# Side-chain changes in a minibinder against a bacterial PD(D/E)XK endonuclease domain protein

How can a small helical protein grip a surface where greasy side chains lie among arginines and exposed backbone? Covering the nonpolar parts also strips water from the polar groups beside them, which then need new partners. That is the problem at this site on a bacterial PD(D/E)XK endonuclease domain-containing protein. Nothing here was measured: all structures and outcomes come from a structure prediction model.

Target sequence: MRGHTMSVVFKRIRYVDLNAKQKENYNYQKASAVLADYGYVTLRLSDDWQGADFIAQHIDGRTFIRVQLKSRPAFAKKYIGKDLYIAFFDGASWYLYPHDRVLDQLLDTSQVAQTLSWAERGGYSWRSAPDVLRRLLESYKLSS

Starting binder sequence: MSIFERFAEGNALELAREVLEELRRSGFGSIAERLERFIERSDVPEEVLREAARDLKQAVERGFSEDDLELILSNIESAFD

Folding the sequences together gives this model.
């Protein structure tokens, strides 16, 4: 019988089996990887920093973006004016969109600003983008 | 008097059924069918159902488009998946 040897494990995991913290780490690593193809290096931030989860610095030395990592497309009043980008994975592709600019487009093409959900809770999020939102997000899809 | 304050204290299921009927009368059958399935879920908290009913009722009364109803309903449905 072979003795007990600690060896490297290369079995693929299933995302659904990860706990919440493991999912956060997994999603960050994947987002950072796709941004590397666009010339960005990422620095993860603490949870208490102004709504951003990480900073992405471009190799041009001049471009920095502050990114909030989400599991789905979302908008919040608390993010307005903070120059935040939202990153999410829709099951097929990563998206990175400027929060305020896309929110302005959504409010210009819909009446969601007039709902109690926006007025009282100050936020919207969707498991998958409805057609109106998907059209707005199309140009912010990242290729990998 | 805010009618929405009164609805916040009332029976959420009754409000949702009123909205369901209004959606059907207004020609939004696809939205109505989805709301009906949402109402029938046993794991939907009463407060979420009330919020859904309030937003959809207001949207129908104000003449929101079907695209707007989709944005509203999809947002509420997303809170429980």
């Amino acid at each position: 019988m072979r003795g007990h040897t600690m060896s490297v494990v290369f079995k693929r995991i299933r995302y659904v089996d990860l706990n919440a913290k493991q999912k956060e780490n997994y999603n960050y690593q994947k987002a950072s990887a796709v941004l590397a193809d666009y010339g960005y290096v990422t620095l993860r931030l603490s949870d208490d920093w102004q709504g951003a989860d990480f900073i992405a610095q471009h190799i041009d030395g001049r471009t920095f973006i502050r990114v909030q990592l989400k599991s789905r497309p979302a908008f919040a009043k608390k993010y307005i004016g903070k120059d935040l980008y939202i990153a999410f994975f829709d099951g097929a592709s990563w998206y990175l969109y400027p929060h305020d600019r896309v929110l302005d487009q959504l409010l210009d093409t819909s009446q969601v600003a007039q709902t109690l959900s926006w007025a009282e809770r100050g936020g919207y999020s969707w498991r998958s983008a409805p057609d109106v939102l998907r059209r707005l997000l199309e140009s912010y899809k990242l290729s990998s | 008097m805010s009618i929405f304050e009164r609805f916040a204290e009332g029976n959420a299921l009754e409000l949702a059924r009123e909205v369901l009927e209004e959606l059907r009368r207004s020609g939004f059958g696809s939205i109505a069918e989805r709301l009906e399935r949402f109402i029938e879920r046993s794991d939907v908290p009463e407060e979420v159902l009330r919020e859904a009913a309030r937003d959809l009722k207001q949207a129908v009364e104000r003449g929101f488009s079907e695209d707007d109803l989709e944005l509203i309903l999809s947002n509420i449905e997303s809170a429980f998946d």

Each variant is built from, and compared with, the incumbent, the best design so far. Changed residues always belong to the binder, and the residues they touch belong to the target.

Variant 1. What follows from changing phenylalanine 64 to serine, aspartate 68 to isoleucine and aspartate 81 to phenylalanine? Phe64 rests on the target's Gln111, Asp68 lies against Ser110 and hydrogen-bonds to the Gln111 backbone, and Asp81 forms salt bridges with Arg72 and Arg127. Prediction: the variant destabilizes the complex, so the starting design remains the incumbent. No reliable pose emerges. Nonpolar replacements for the aspartates may leave polar partners unsatisfied.

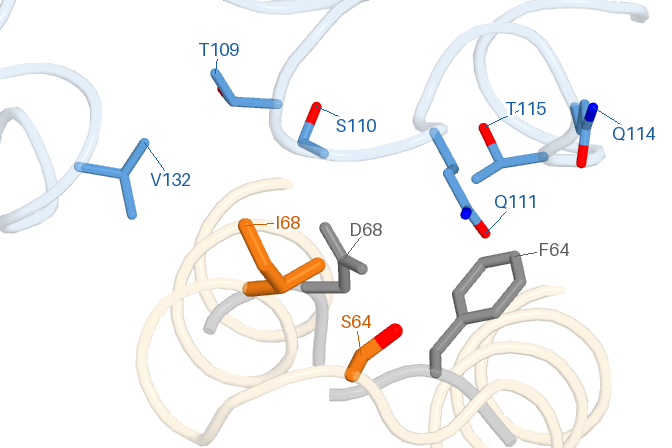
Aspartate 68 to isoleucine and phenylalanine 64 to serine near the target's Ser110 and Gln111, with old side chains gray, new ones orange and target residues blue. Dashes in these pictures mark polar contacts in a single prediction; some don't hold up in repeat predictions, and the text doesn't count them.

Variant 2. What about glutamate 51 to aspartate, aspartate 68 to asparagine and serine 78 to threonine? Glu51 pairs with Arg121 and hydrogen-bonds to Ser117, Asp68 meets the Gln111 backbone, and Ser78 sits on Trp126 while bonding to the Arg127 backbone. Prediction: these changes destabilize the complex and leave the binder's placement uncertain. Although chemically conservative, they alter reach, charge and branching, any of which could matter.

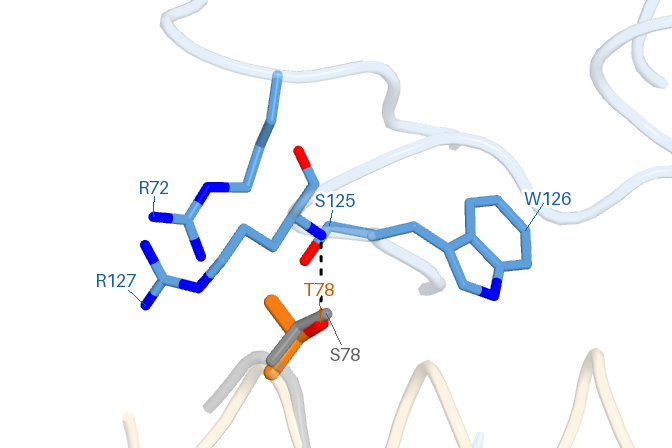
Serine 78 to threonine beside the target's Arg72, Trp126 and Arg127.

Variant 3. How does the binder fare with phenylalanine 64 to methionine, isoleucine 72 to methionine and serine 74 to glutamine? Phe64 contacts Gln111, Ile72 packs on Thr115, and Ser74 only grazes Trp126 and Pro130. Prediction: the complex is greatly destabilized, with no dependable arrangement. Flexible side chains cost more to fix in place, which may contribute.

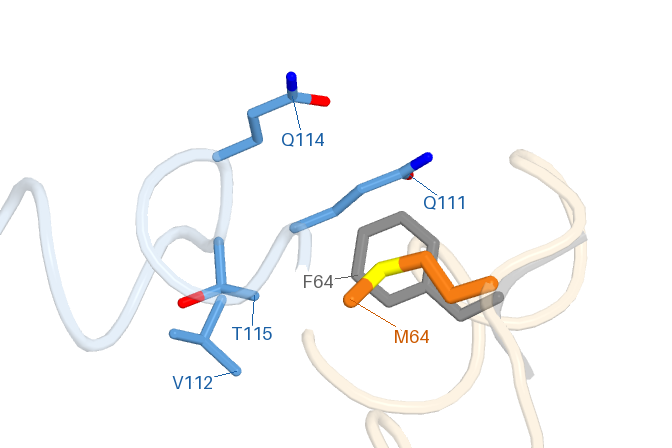
Phenylalanine 64 to methionine near the target's Gln111, Gln114 and Thr115.

Variant 4. What is the effect of glutamate 51 to lysine, arginine 54 to glutamate and serine 78 to lysine? Glu51 pairs with the target's Arg121, Arg54 pairs with its Glu120 and rests on Leu116, and Ser78 lies by Arg72 and Arg127. Prediction: a large destabilization follows. The model cannot settle on a pose, plausibly because each new side chain would face a like charge.

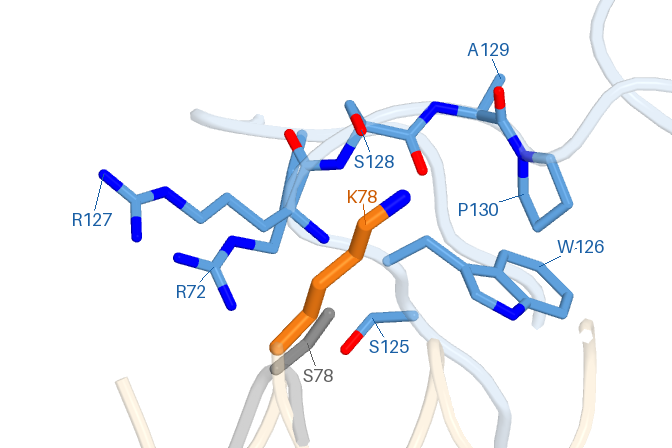
Serine 78 to lysine, overlaid on the incumbent's pose, near the target's Arg72, Trp126 and Arg127.

Variant 5. What happens with arginine 54 to tryptophan, phenylalanine 64 to tyrosine and leucine 71 to asparagine? Arg54 touches Leu116 and Glu120, Phe64 touches Gln111, and Leu71 nestles against Val112, Trp126 and Pro130. Prediction: the set strongly destabilizes the complex, and no trustworthy contacts can be read. An amide on that greasy patch is a likely liability, as is losing the salt bridge to Glu120.

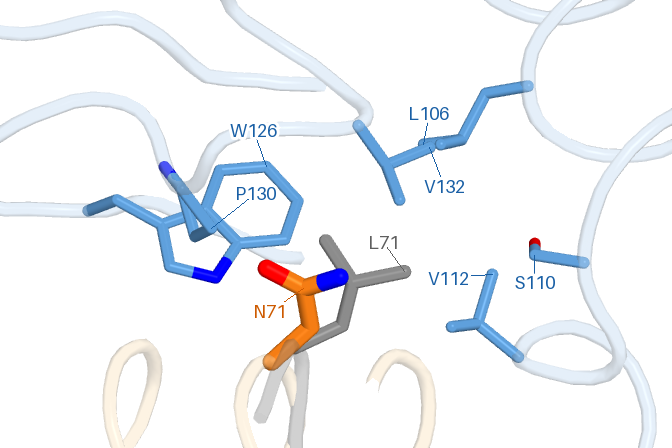
Leucine 71 to asparagine, overlaid on the incumbent's pose, among the target's Leu106, Val112, Trp126 and Pro130.

Variant 6. How do aspartate 55 to asparagine, arginine 62 to histidine and asparagine 75 to glutamine compare? All the old residues hydrogen-bond to target backbone: Asp55 at Leu116 and Ser117, Arg62 at Gln114, and Asn75 at Ser125. Prediction: the complex is much less stable and its geometry unresolved. Backbone groups have little freedom to follow a partner, so altered length or charge may break these bonds.

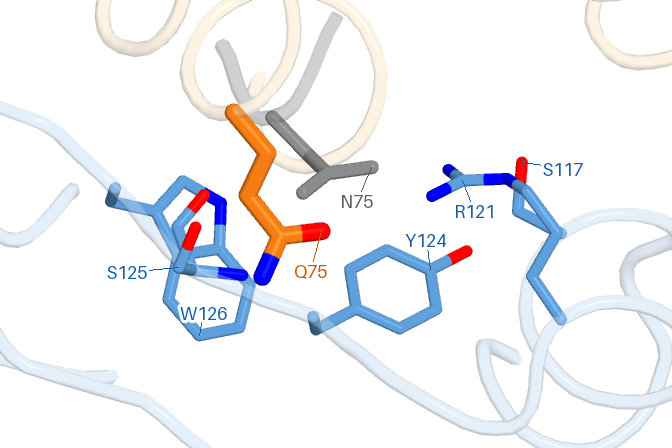
Asparagine 75 to glutamine, overlaid on the incumbent's pose, near the target's Tyr124, Ser125 and Trp126.

Variant 7. What comes of phenylalanine 4 to tyrosine, aspartate 55 to lysine and serine 74 to threonine? Phe4 has no lasting target contact, Asp55 bonds to Ser117 and the neighboring backbone, and Ser74 brushes Trp126 and Pro130. Prediction: together they sharply destabilize the complex, leaving no credible pose. Lysine is a suspect, since its amine cannot accept hydrogen bonds as a carboxylate does.

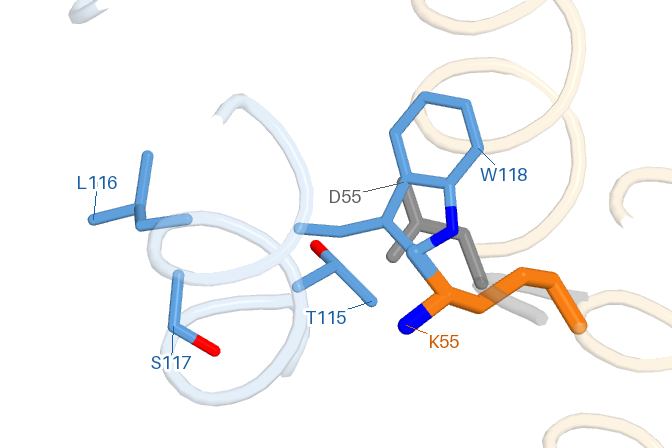
Aspartate 55 to lysine beside the target's Thr115, Leu116 and Ser117.

Variant 8. What if we change glutamate 51 to aspartate, glutamate 70 to lysine and serine 74 to arginine? Glu51 reaches Ser117 and Arg121, Glu70 packs on Pro130, and Ser74 lies at the edge of that proline. Prediction: stability falls steeply, and the binder has no clear position. Added positive charge may suit this arginine-bearing surface poorly, and Asp51 may fall short of Arg121.

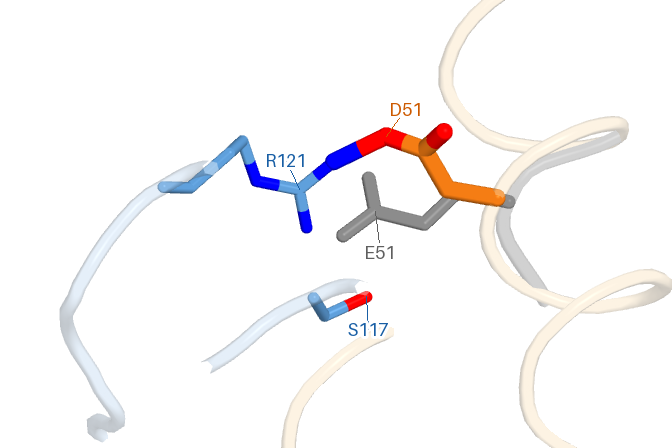
Glutamate 51 to aspartate near the target's Ser117 and Arg121.

Variant 9. Where do arginine 62 to tyrosine, phenylalanine 64 to methionine and serine 74 to tryptophan lead? Arg62 bonds to the Gln114 backbone, Phe64 leans on Gln111, and Ser74 skims Trp126 and Pro130. Prediction: the variant severely destabilizes the complex. With no reliable pose the cause is unclear, but a bulky indole may not fit where serine sat.

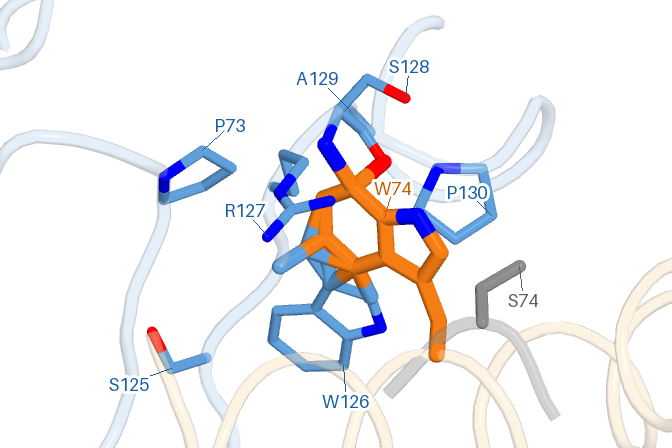
Serine 74 to tryptophan near the target's Trp126, Arg127 and Pro130.

Variant 10. What results from phenylalanine 64 to glutamine, aspartate 67 to serine and serine 78 to aspartate? Phe64 packs on Gln111, Asp67 on Val132, and Ser78 on Trp126 and Arg127. Prediction: the complex is heavily destabilized and cannot be modelled with confidence. Aspartate might seem to suit the nearby arginines, but could be costly to bury against a tryptophan.

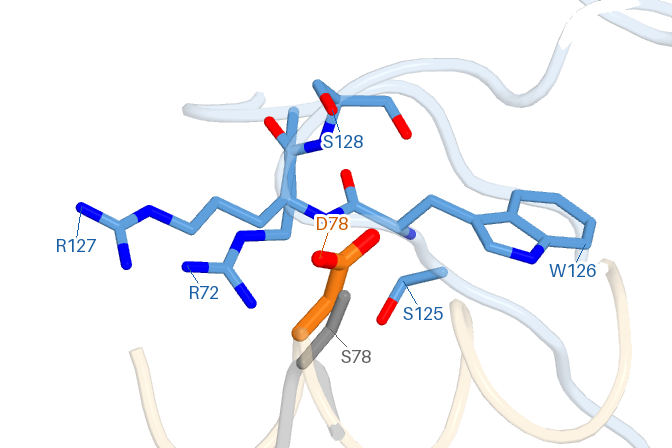
Serine 78 to aspartate, overlaid on the incumbent's pose, near the target's Arg72, Trp126 and Arg127.

Variant 11. How does the complex respond to aspartate 68 to serine, asparagine 75 to histidine and serine 78 to aspartate? The old residues bond to the target backbone at Gln111, Ser125 and Arg127 respectively, and Asn75 also packs on Tyr124 and Trp126. Prediction: it is destabilized, again without a firm pose. Serine may be too short to replace Asp68, though the other changes could equally be responsible.

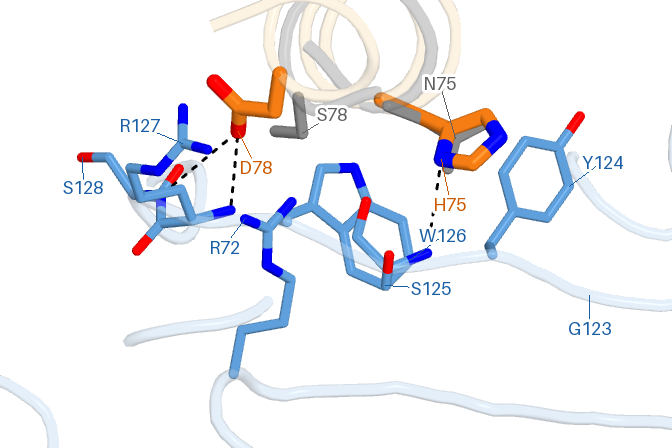
Serine 78 to aspartate and asparagine 75 to histidine along the target's Tyr124, Ser125, Trp126 and Arg127.

Variant 12. What do aspartate 67 to serine, leucine 71 to phenylalanine and serine 74 to tyrosine do? Asp67 touches Val132, Leu71 sits against Val112, Trp126 and Pro130, and Ser74 has only glancing contact with Trp126 and Pro130. Prediction: they destabilize the complex by a wide margin, and its structure is uncertain. New rings a helical turn apart may crowd the same patch.

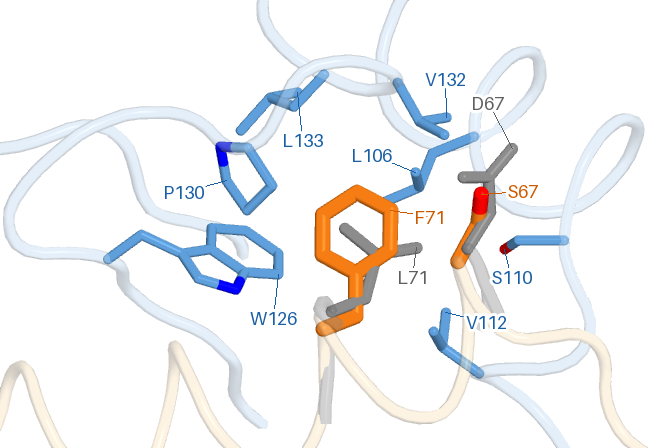
Leucine 71 to phenylalanine and aspartate 67 to serine, overlaid on the incumbent's pose, near the target's Val112, Trp126, Pro130 and Val132.

Variant 13. What follows from lysine 57 to serine, phenylalanine 64 to alanine and serine 74 to alanine? Lys57 makes no steady target contact, Phe64 packs on Gln111, and Ser74 grazes Trp126 and Pro130. Prediction: this variant stabilizes the complex and becomes the incumbent, carrying all three changes forward. Ser57 stays out of contact, the alanines only brush the old partners, and the binder's Leu71 now reaches the target's Leu106. Less bulk may permit closer seating, and alanine favors the helix at position 74, but no single change can be credited.

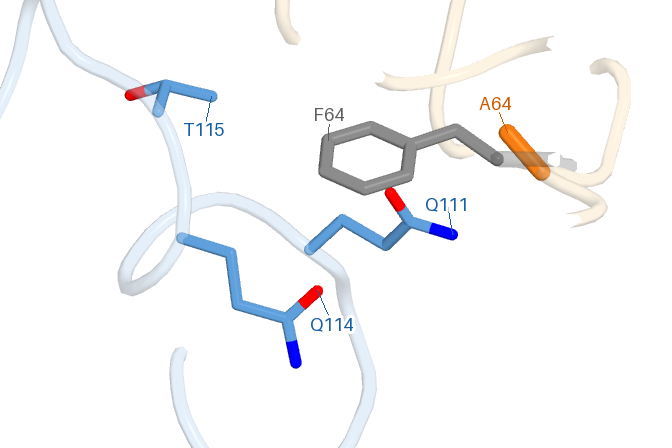
Phenylalanine 64 to alanine near the target's Gln111, Gln114 and Thr115.

Variant 14. How does the new incumbent take glutamine 58 to leucine, arginine 62 to isoleucine and alanine 64 to glutamate? Gln58 lightly touches Leu116, Arg62 bonds to the Gln114 backbone, and Ala64 just meets Gln111. Prediction: the complex is greatly destabilized, with no convincing pose. Isoleucine cannot supply arginine's side-chain hydrogen bond, which may explain part of the loss.

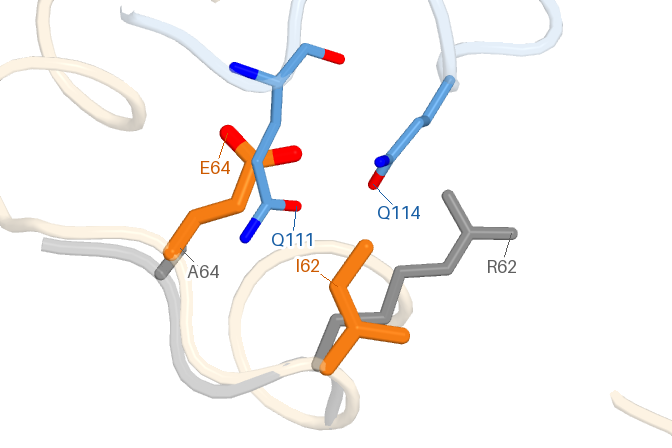
Arginine 62 to isoleucine and alanine 64 to glutamate, overlaid on the incumbent's pose, near the target's Gln111 and Gln114.

Variant 15. What about arginine 62 to asparagine, aspartate 67 to tryptophan and aspartate 81 to glutamate? Arg62 reaches the Gln114 backbone, Asp67 rests on Val132, and Asp81 pairs with Arg72 and Arg127. Prediction: a major destabilization results, and the new contacts are unknown. Glu81 keeps its charge, so lost reach at position 62 or added bulk at 67 seems the likelier cause.

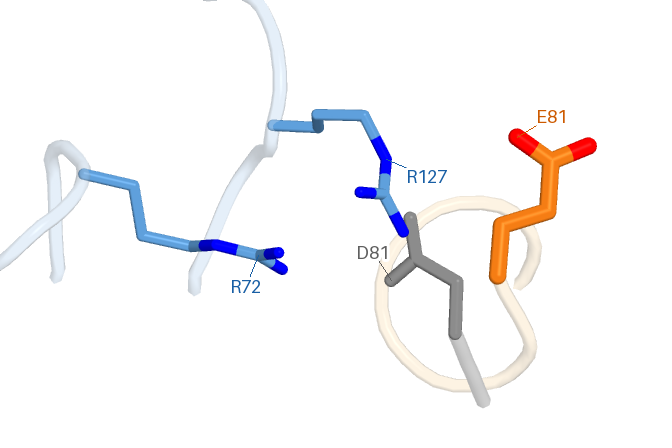
Aspartate 81 to glutamate beside the target's Arg72 and Arg127.

Variant 16. What happens with arginine 37 to glutamate, isoleucine 39 to leucine and aspartate 55 to glutamate? Arg37 and Ile39 have no steady target contact. In the incumbent, Asp55 packs on Thr115 and hydrogen-bonds to Ser117 and the Leu116 backbone. Prediction: the changes strongly stabilize the complex, and all pass into a new incumbent. Glu55 keeps those contacts, adding packing on Leu116 and a bond to the Ser117 backbone. The binder's Arg62 gains a hydrogen bond to Gln111, while its Glu51 loses the bond to Ser117 and the packing on Arg121. The longer acid probably fits this backbone better, although Glu37 and Leu39, still out of contact, could help through the binder's fold.

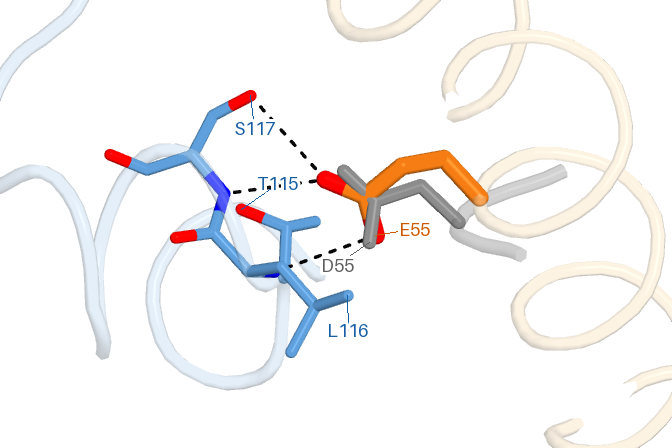
Aspartate 55 to glutamate against the target's Thr115, Leu116 and Ser117.

Variant 17. What is the effect of arginine 34 to glutamate, asparagine 75 to histidine and serine 78 to aspartate? Arg34 has no steady target contact. Asn75 packs on Tyr124 and Trp126 and bonds to Ser117 and the Ser125 backbone, while Ser78 contacts Trp126 and Arg127 and bonds to Arg72 through its own backbone. Prediction: the variant destabilizes the complex, so the incumbent stays. Glu34 remains out of contact. His75 and Asp78 keep most of the old interactions but lose the bonds to Ser117 and Arg72, and Asp78 gains no salt bridge. Those losses may account for the decline.

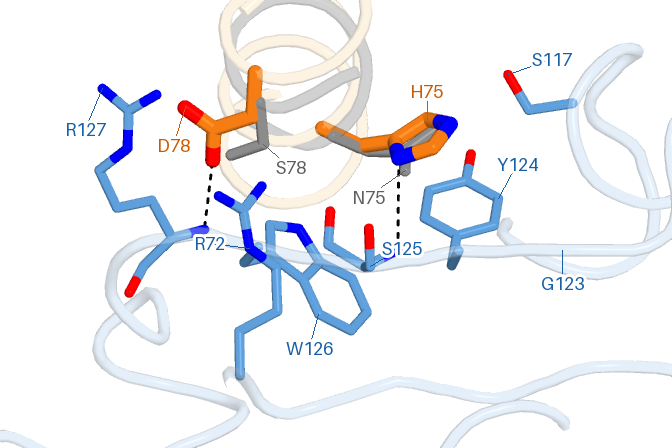
Serine 78 to aspartate and asparagine 75 to histidine near the target's Arg72, Ser117, Ser125, Trp126 and Arg127.

The best design overall is variant 16, which carries Glu37, Leu39, Glu55, Ser57, Ala64 and Ala74. It is predicted to form a far more stable complex than the starting design, with a confidently modelled interface.

Final binder sequence: MSIFERFAEGNALELAREVLEELRRSGFGSIAERLEEFLERSDVPEEVLREAARELSQAVERGASEDDLELILANIESAFD

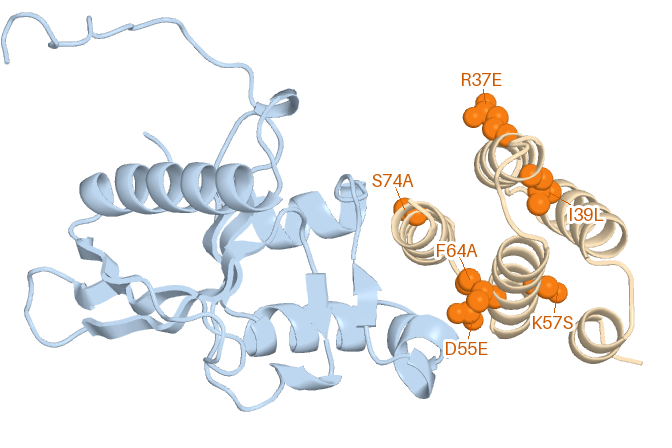
The final complex, with the target pale blue, the binder pale orange and side chains that differ from the start as orange spheres.

What does this target want? Changes always came in groups, so preferences at single positions are inferences. The predictions favor a compact nonpolar center surrounded by well-placed polar groups. On the binder's fifth helix, Leu71 covers the target's Leu106, Trp126, Pro130 and Val132, while Ile72 rests on Thr115. Target backbone is met by the binder's Glu55 at Leu116 and Ser117, Asp68 at Gln111, Asn75 at Ser125 and Ser78 at Arg127. The binder's long Arg62 engages Gln111 and Gln114, and its Arg54 packs on Leu116. Acids at binder positions 51, 67 and 81 pair with the target's Arg121, Arg135 and Arg127, and alanine is favored at 64 and 74.

The predictions weigh against positive charge at binder positions 51, 55, 70 and 78, bulk at 74, an amide or a ring at 71, and giving up the polar side chains at 62, 68, 75 and 78 that suit their partners in length and shape.